Client: The target is 3-hydroxyacyl-CoA dehydrogenase from Panagrolaimus: MKLVEVIKGQETSDEVYETLLEFCRKVGKSPVRCRDTHGFIVNRLLIPYLLESIRMFERGDASKEDIDTAMKLGTGHPMGPFELCDFIGLDTLKFVVDGWHQRFPEDARFEPSKSMDNLVKDGKMGRKSGEGYHSYFA

The starting minibinder is: MIYLLKGPGYPNLHMDDDPPRHSDQPPEFWEEFPPTEEGLRDFVEAFLAAFDPRLAEDPELVERVLAIAREAFADELPP

The predicted pose of the binder on its target:
Amino acid sequence: MKLVEVIKGQETSDEVYETLLEFCRKVGKSPVRCRDTHGFIVNRLLIPYLLESIRMFERGDASKEDIDTAMKLGTGHPMGPFELCDFIGLDTLKFVVDGWHQRFPEDARFEPSKSMDNLVKDGKMGRKSGEGYHSYFA
Amino acid sequence: MIYLLKGPGYPNLHMDDDPPRHSDQPPEFWEEFPPTEEGLRDFVEAFLAAFDPRLAEDPELVERVLAIAREAFADELPP
């Protein structure tokens, strides 16, 4: 992985910000510019996508396994959305989602997921706990 | 201060008096590194480790990246 999100606050000087970007490039990394906003770039786009994948499953539109397969093969993603949720950790995702929902309660994209909330309540956090949306028991 | 947040796949960087206001993580999860000689070395080790812990254990790589950091942040270092 070469990505670095480089965060610019309202009071961050342009000179200091460019110094960070230049450092990242010189060490062979790929810095991206982003403002100090919720989720920066990756999480800002990724978390709503993961939640919508979960909502498809909750509605019965498709199975977790088929959604994962479709996204891996259809887009070339290295993990499907349920595999990625389990990799990140459902407790970590719930913390972010709950915070965004509290901050933006009228935005349907950040509505909490019942299935994710229930898994976390049951201690099923993903890979790190041995079970999440999938099972990782040997 | 140089602020670093390690994520599952990539780090976030910020340089200011305080961590970012709208981070998804509490401010105490951001590692802080003063722009001093010792702070830059600690930053470089943590930055490399955010990609792969083995990179921070390579002294030749750490010294090369530290040399780049000293040059880049020269105006921020004390005389």

Consultant: Every structure and effect on binding described here comes from computation, not experiment.

Client: The first mutant swaps binder leucine 13 to histidine and serine 23 to methionine. Leu13 rests on target Val4 and pairs backbones with Glu5 and Ile7; Ser23 grazes target Asp36 and Phe40. Is binding lost?

Consultant: Yes, predicted binding declines sharply, and no reliable bound arrangement emerges. Polar histidine may suit the greasy site beside target Val4 poorly, though either swap could be responsible.

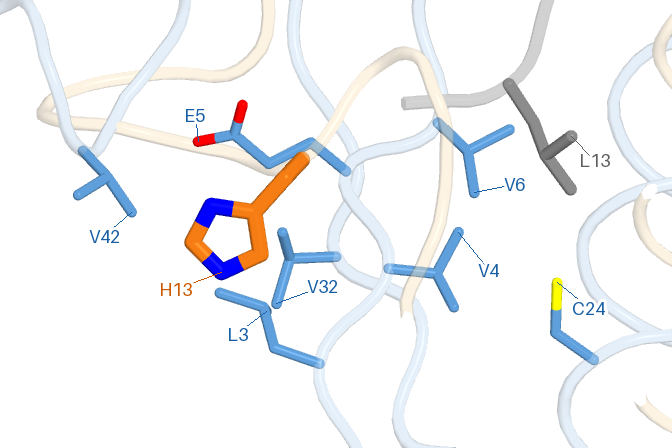
Leucine 13 to histidine, overlaid on the earlier pose near target Val4 and Glu5, with the old side chain gray, the new orange and target residues blue. In every panel, a dashed line is a polar contact in that particular model; only those that persist from model to model count as bonds in the text.

Client: In what direction, if any, would proline 8 to histidine and glutamate 76 to glutamine move binding? The originals only brush target Phe87 and Val16, respectively.

Consultant: Neither way; predicted binding stays about level. His8 settles against target Ile88 and Gln76 skims Val16 and Thr19, apparently too peripheral to matter.

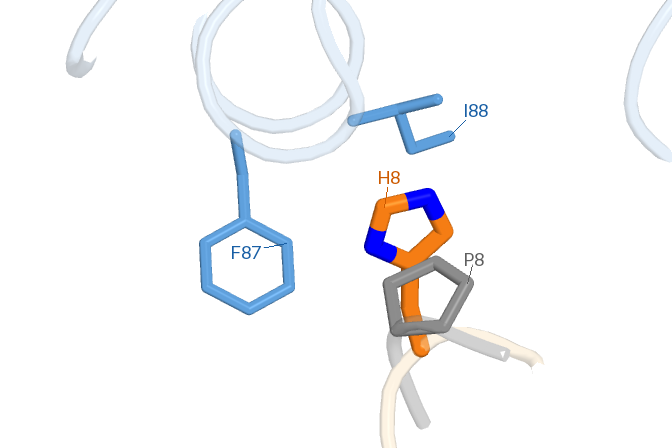
Proline 8 to histidine, with target Phe87 and Ile88.

Client: Take leucine 13 to phenylalanine, beside target Val4, with proline 20 to alanine, in a loop against target Ile7 and Phe40. Would dropping this mutant mean missing a better binder?

Consultant: No, drop it; predicted binding falls steeply, with no dependable pose. Phenylalanine may crowd the paired strands, or alanine may lose the packing and rigidity of proline's ring.

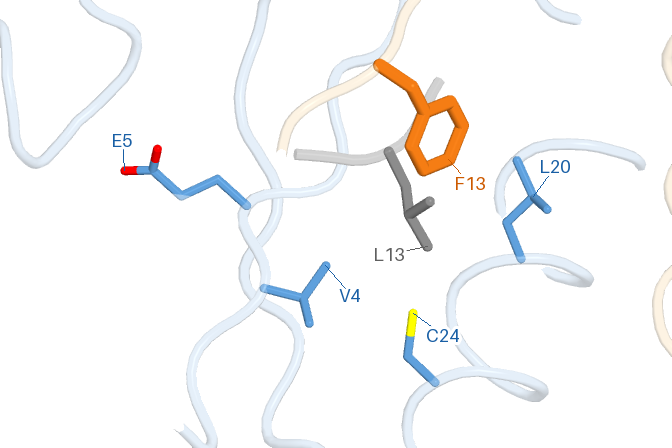
Leucine 13 to phenylalanine, with target Val4, Leu20 and Cys24.

Client: What happens with arginine 21 to lysine and alanine 72 to glutamate? Arg21's backbone hydrogen-bonds to target Asp36, while Ala72 lightly meets target Thr19 and Phe23.

Consultant: Binding is predicted to go far down. Without a trustworthy complex, contacts cannot explain why or single out either swap.

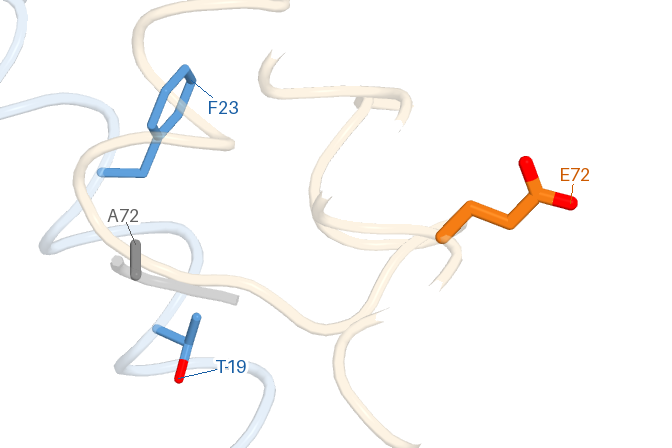
Alanine 72 to glutamate, overlaid on the earlier pose beside target Thr19 and Phe23.

Client: Assess whether methionine 15 to phenylalanine, histidine 22 to asparagine and glutamate 76 to glutamine damage binding. On the target, Met15 touches Val16 and Leu20, His22 engages Asp36, Thr37 and Arg103, and Glu76 grazes Val16.

Consultant: They don't; predicted binding improves, and all three enter the running best. Asn22 keeps histidine's partners and adds a hydrogen bond to target Asp36's backbone, while Phe15 covers the same hydrophobic patch as methionine. Either could help, but neither is isolated.

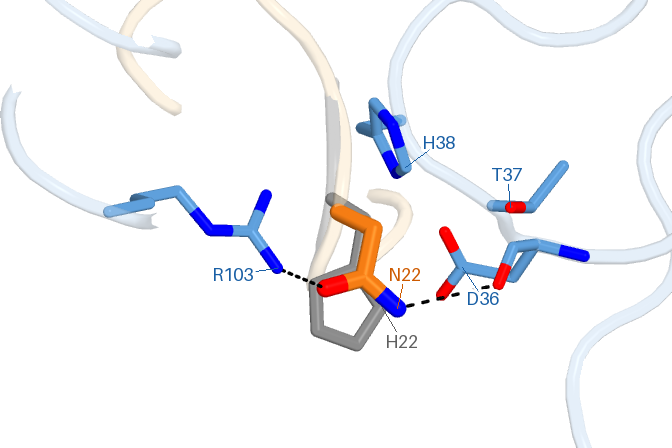
Histidine 22 to asparagine, with target Asp36, Thr37 and Arg103.

Client: Is binding lost with proline 11 to tyrosine and phenylalanine 43 to leucine? Pro11 pairs backbones with target Glu5, and Phe43 leans on target Phe23.

Consultant: Yes, modelled binding declines. Tyr11 gains target Met1 and Val4 plus a backbone bond to Leu3, and Leu43 still reaches Phe23. However, binder Phe47 and Phe51 leave target Val4, which may outweigh those gains.

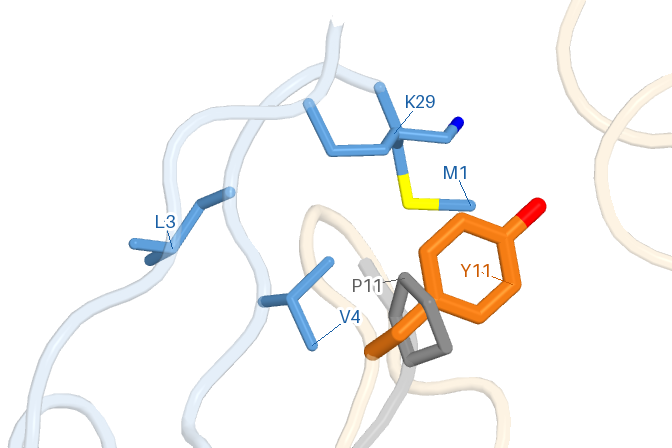
Proline 11 to tyrosine, with target Met1, Leu3 and Val4.

Client: Which way would valine 65 to serine, phenylalanine 73 to tryptophan and glutamine 76 to aspartate move binding? Along a target helix, Val65 contacts Phe23 and Val27, Phe73 covers Thr19, Leu20 and Phe23, and Gln76 skims Val16 and Thr19.

Consultant: It is expected to stay roughly put. Trp73 keeps the same partners, Ser65 loosens and Asp76 disengages. New packing elsewhere, including binder Val44 on target Phe23, may compensate.

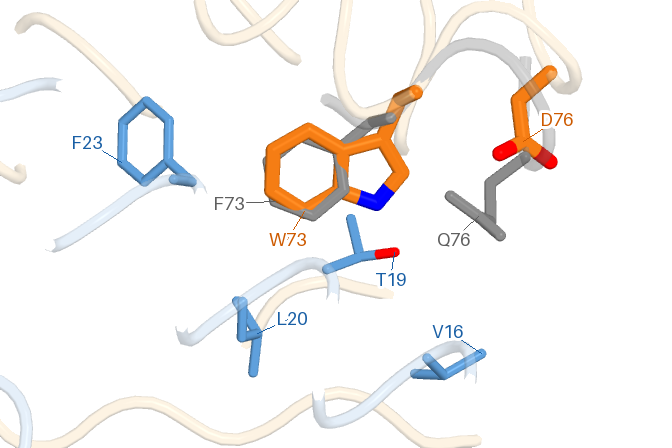
Phenylalanine 73 to tryptophan and glutamine 76 to aspartate, with target Val16, Thr19, Leu20 and Phe23.

Client: Would I miss a better binder by skipping leucine 13 to tyrosine, aspartate 24 to alanine and alanine 69 to aspartate? On the target, Leu13 touches Val4 and Leu20, Asp24 hydrogen-bonds to Gly39 and Trp100, and Ala69 meets Phe23.

Consultant: No, computed binding is far weaker, with no credible pose. Every mutant replacing Leu13 has fared this way, suggesting a tight fit there, though always with other swaps. A charge against target Phe23 could also hurt.

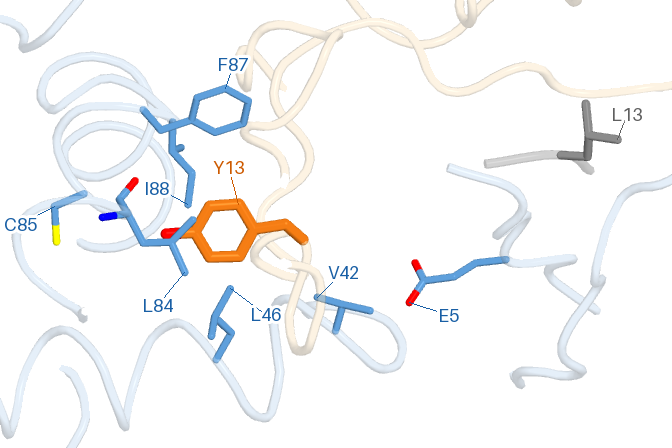
Leucine 13 to tyrosine, overlaid on the earlier pose, with target Glu5, Val42 and Phe87.

Client: What happens with asparagine 12 to serine and aspartate 24 to glycine? Asn12 lies on target Phe40; Asp24, besides its hydrogen bonds, presses against target Val96 and Trp100.

Consultant: Predicted binding hardly moves. Ser12 keeps target Phe40 and hydrogen-bonds to Glu5, while Gly24 retains only glancing contacts. Either aspartate's bonds are dispensable or gains elsewhere offset them.

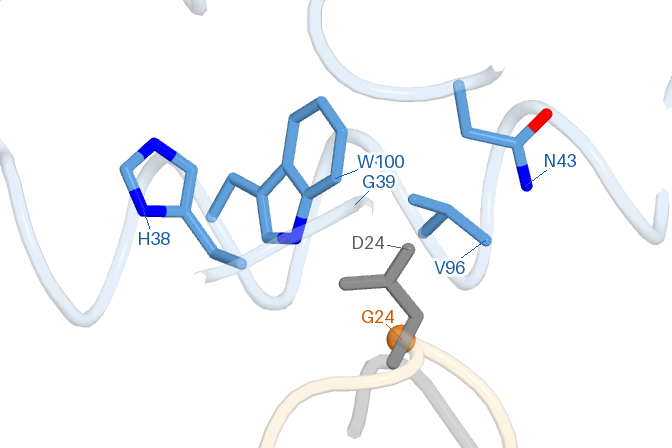
Aspartate 24 to glycine, with target Gly39, Val96 and Trp100.

Client: Assess whether tyrosine 10 to phenylalanine, aspartate 24 to glutamate and phenylalanine 47 to glutamate damage binding. On the target, Tyr10 touches Leu3, Glu5 and Val42, Asp24 meets Gly39, Val96 and Trp100, and Phe47 sits among Val4, Phe23, Val27 and Lys29.

Consultant: They do; predicted binding suffers badly, and the binder's placement becomes uncertain. Burying a charge in Phe47's largely hydrophobic site is a plausible cause, though the other swaps may contribute.

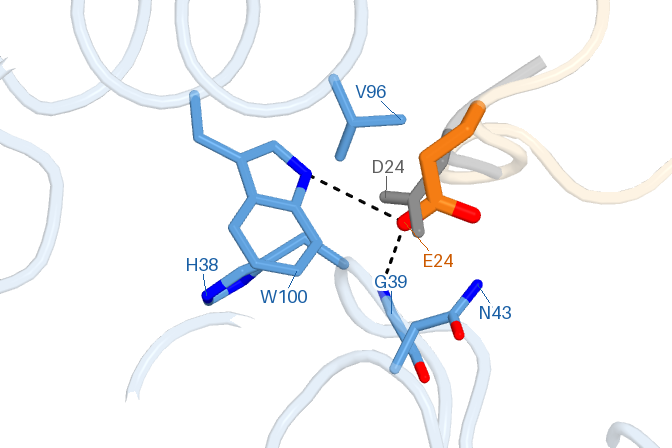
Aspartate 24 to glutamate, with target Gly39, Asn43 and Trp100.

Client: Is binding lost with proline 8 to valine, proline 11 to asparagine and isoleucine 68 to valine? Pro8 has no lasting contact, Pro11 pairs with target Glu5, and Ile68 touches target Phe23, Lys26 and Val27.

Consultant: Yes, computed binding declines. Yet Val8 gains target Phe87 and Ile88, Asn11 adds a backbone bond to target Leu3, and Val68 keeps its partners. The contacts don't explain the loss.

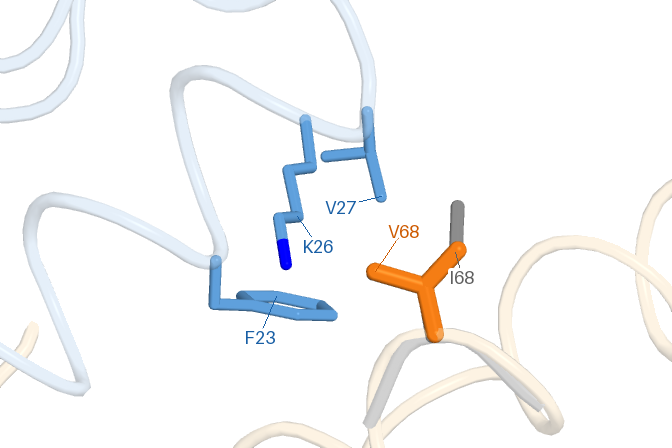
Isoleucine 68 to valine, with target Phe23, Lys26 and Val27.

Client: In what direction would aspartate 16 to glycine and alanine 72 to glutamate move binding? Asp16 hydrogen-bonds to target Thr12, and Ala72 just reaches target Thr19 and Phe23.

Consultant: Upward, by prediction, so both join the running best. Gly16 makes no stable contact, but Glu72 lies along target Glu22, Phe23 and Lys26, forming a salt bridge with the lysine that plausibly helps. Its earlier poor showing may therefore reflect the accompanying Lys21 or the different background.

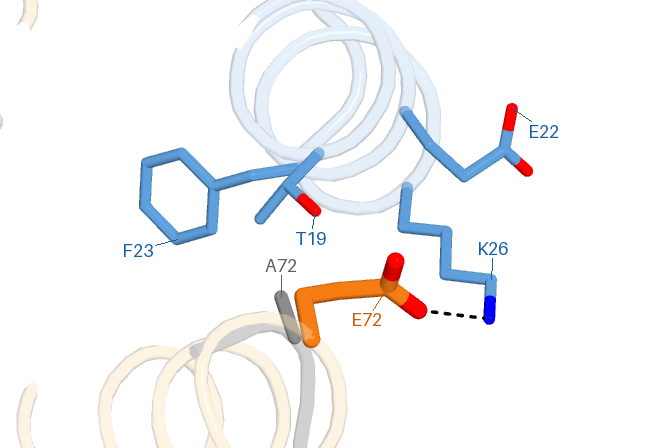
Alanine 72 to glutamate, with target Glu22, Phe23 and Lys26.

Client: Would dropping tryptophan 30 to arginine with phenylalanine 51 to methionine mean missing a better binder? Trp30 rests on target Phe40; Phe51 spans target Met1, Lys2, Val4 and Lys29.

Consultant: No, expected binding drops heavily. Arg30 finds no steady partner, and Met51 keeps only target Lys29. Losing broad aromatic surfaces at two sites is the likely cost.

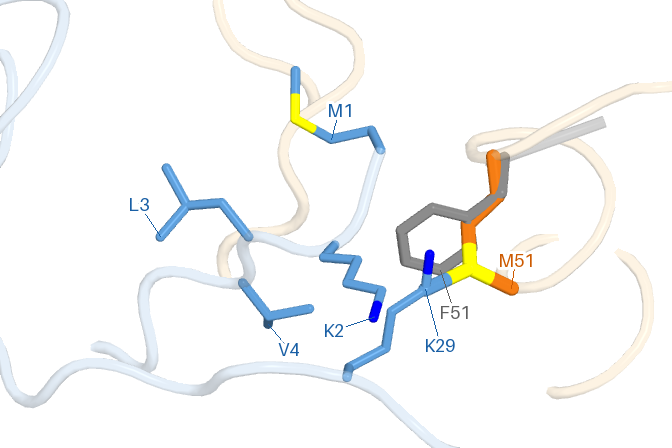
Phenylalanine 51 to methionine, with target Met1, Lys2, Val4 and Lys29.

Client: What happens with proline 11 to valine, phenylalanine 15 to leucine and phenylalanine 51 to leucine? Pro11 pairs with target Glu5, Phe15 covers target Val16 and Leu20, and Phe51 spans the patch just described.

Consultant: Predicted binding goes far down. Val11 adds a backbone bond to target Leu3, but Leu15 loses target Leu20, and Leu51 loses target Lys2 and Val4. The smaller leucines probably underfill these sites.

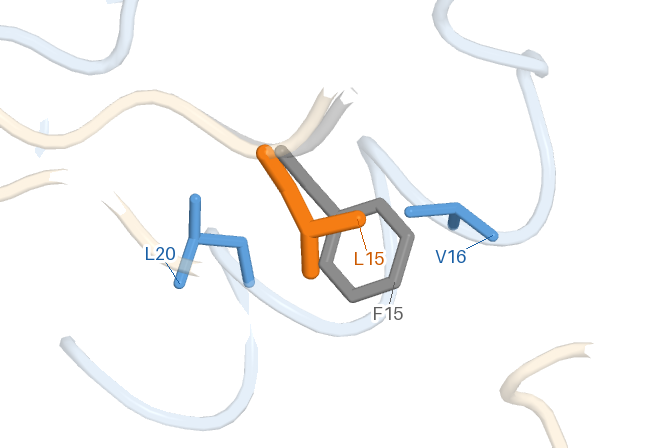
Phenylalanine 15 to leucine, with target Val16 and Leu20.

Client: Assess whether valine 65 to methionine and glutamine 76 to phenylalanine damage binding. Val65 touches target Phe23 and Val27, and Gln76 now rests on target Val16.

Consultant: They do; modelled binding suffers. Phe76 spreads over target Glu15, Val16 and Thr19, while Met65 loses target Phe23. Added contact at the edge may not repay a poorer fit for the longer methionine.

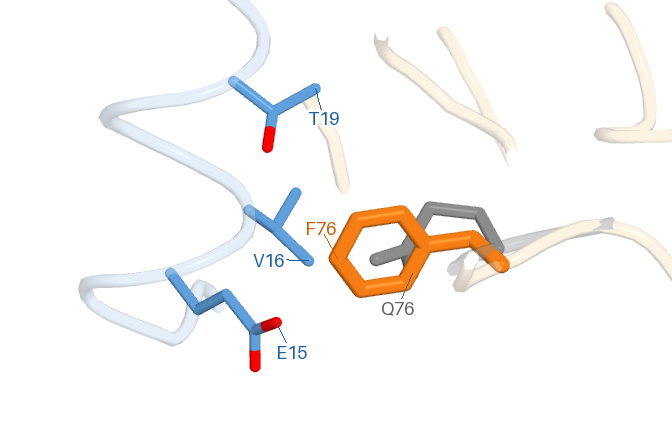
Glutamine 76 to phenylalanine, with target Glu15, Val16 and Thr19.

Client: Is binding lost with proline 20 to asparagine and phenylalanine 47 to glutamine? Pro20 meets target Ile7 and Phe40; Phe47 nestles among target Val4, Phe23, Val27 and Lys29.

Consultant: Yes, predicted binding falls sharply, leaving no convincing complex. Both swaps put polar amides at hydrophobic contacts. Earlier mutants at each position also fared badly, suggesting these rings matter without isolating either.

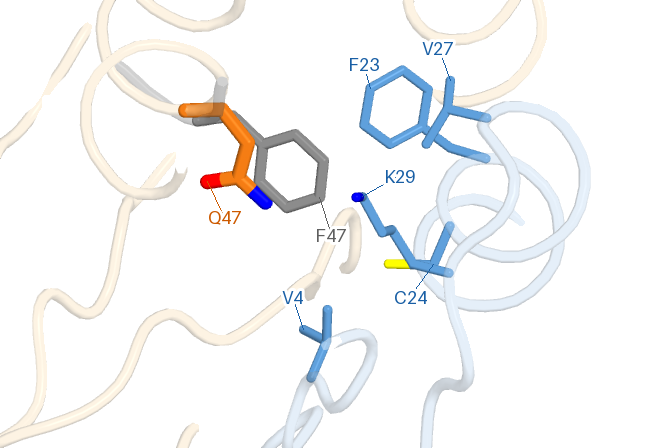
Phenylalanine 47 to glutamine, overlaid on the earlier pose among target Val4, Phe23, Val27 and Lys29.

Client: Which way would glycine 7 to arginine and proline 11 to valine move binding? Gly7 has no regular target partner, and Pro11 pairs with target Glu5.

Consultant: Upward, as computed, and both enter the running best. Arg7 only grazes target Phe40 and Asn43. Val11, with the backbone NH that proline lacks, bonds to target Leu3. Binder Tyr10 and Asp24 gain hydrogen bonds to target Asn43, while Asp24 loses those to Gly39 and Trp100. Longer strand pairing may help, but it also appeared in losing mutants, so valine cannot take sole credit.

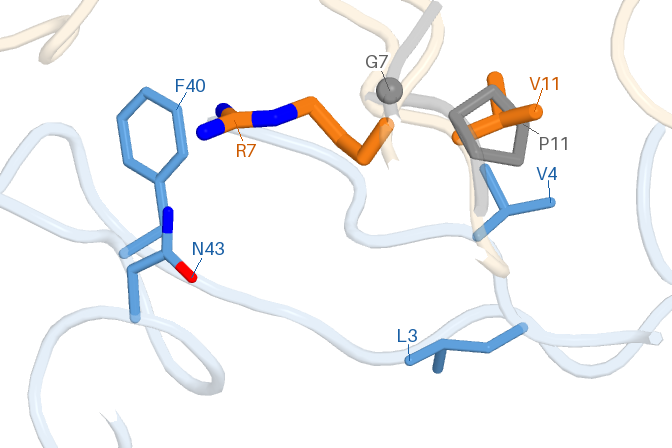
Proline 11 to valine and glycine 7 to arginine, with target Leu3, Val4, Phe40 and Asn43.

Client: Would omitting aspartate 24 to lysine with proline 26 to isoleucine mean missing a better binder? Asp24 engages target Asn43, Val96 and Trp100; Pro26 touches target Phe95.

Consultant: No, predicted binding is much weaker. Lys24 loses steady contact, while Ile26 keeps target Phe95. Since glycine was tolerated at 24, lysine's charge or bulk, or a loop loosened without proline, seems likelier than lost contacts alone.

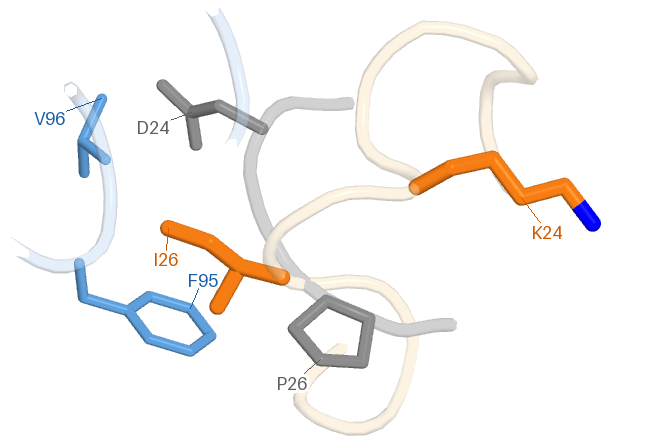
Aspartate 24 to lysine and proline 26 to isoleucine, with the old binder overlaid on the new pose near target Phe95 and Val96.

Client: Which design is best overall?

Consultant: The one carrying Arg7, Val11, Phe15, Gly16, Asn22, Glu72 and Gln76, predicted to bind far better than the start, with a confidently modelled interface: MIYLLKRPGYVNLHFGDDPPRNSDQPPEFWEEFPPTEEGLRDFVEAFLAAFDPRLAEDPELVERVLAIAREEFADQLPP

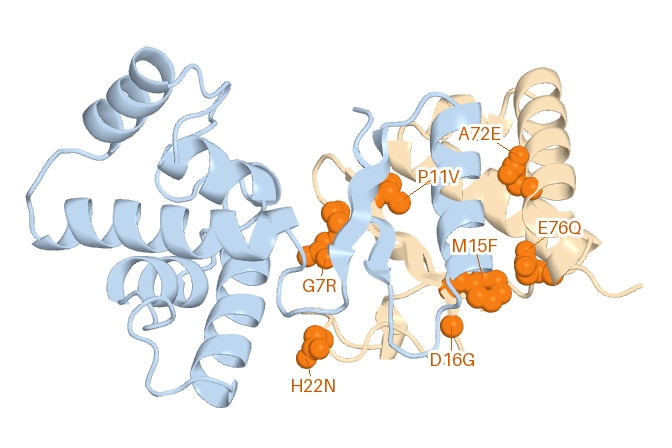
The final complex, with the target pale blue, the binder pale orange and side chains that differ from the start as orange spheres.

Client: What does this target want from a binder?

Consultant: The predictions favor a binder strand paired with target Leu3, Glu5 and Ile7, carrying Tyr10, a backbone donor such as valine at 11, leucine at 13 and phenylalanine at 15. From the helices, they favor aromatic Phe47 and Phe51 near target Lys29, and hydrophobic cover for target Phe23 from binder positions 43, 47, 68, 69 and 73, with Glu72 reaching target Lys26. In the loops, they favor Pro20 and Trp30 against target Phe40, Pro26 against Phe95, and a hydrogen-bonding Asn22 beside target Asp36 and Arg103.

They disfavor aromatic replacements for Leu13, polar residues at 47, smaller side chains at 51, and losing those loop rings. Because the swaps came in groups, each preference is an inference, and extra edge contacts at binder positions 8 or 76 never came with better predicted binding.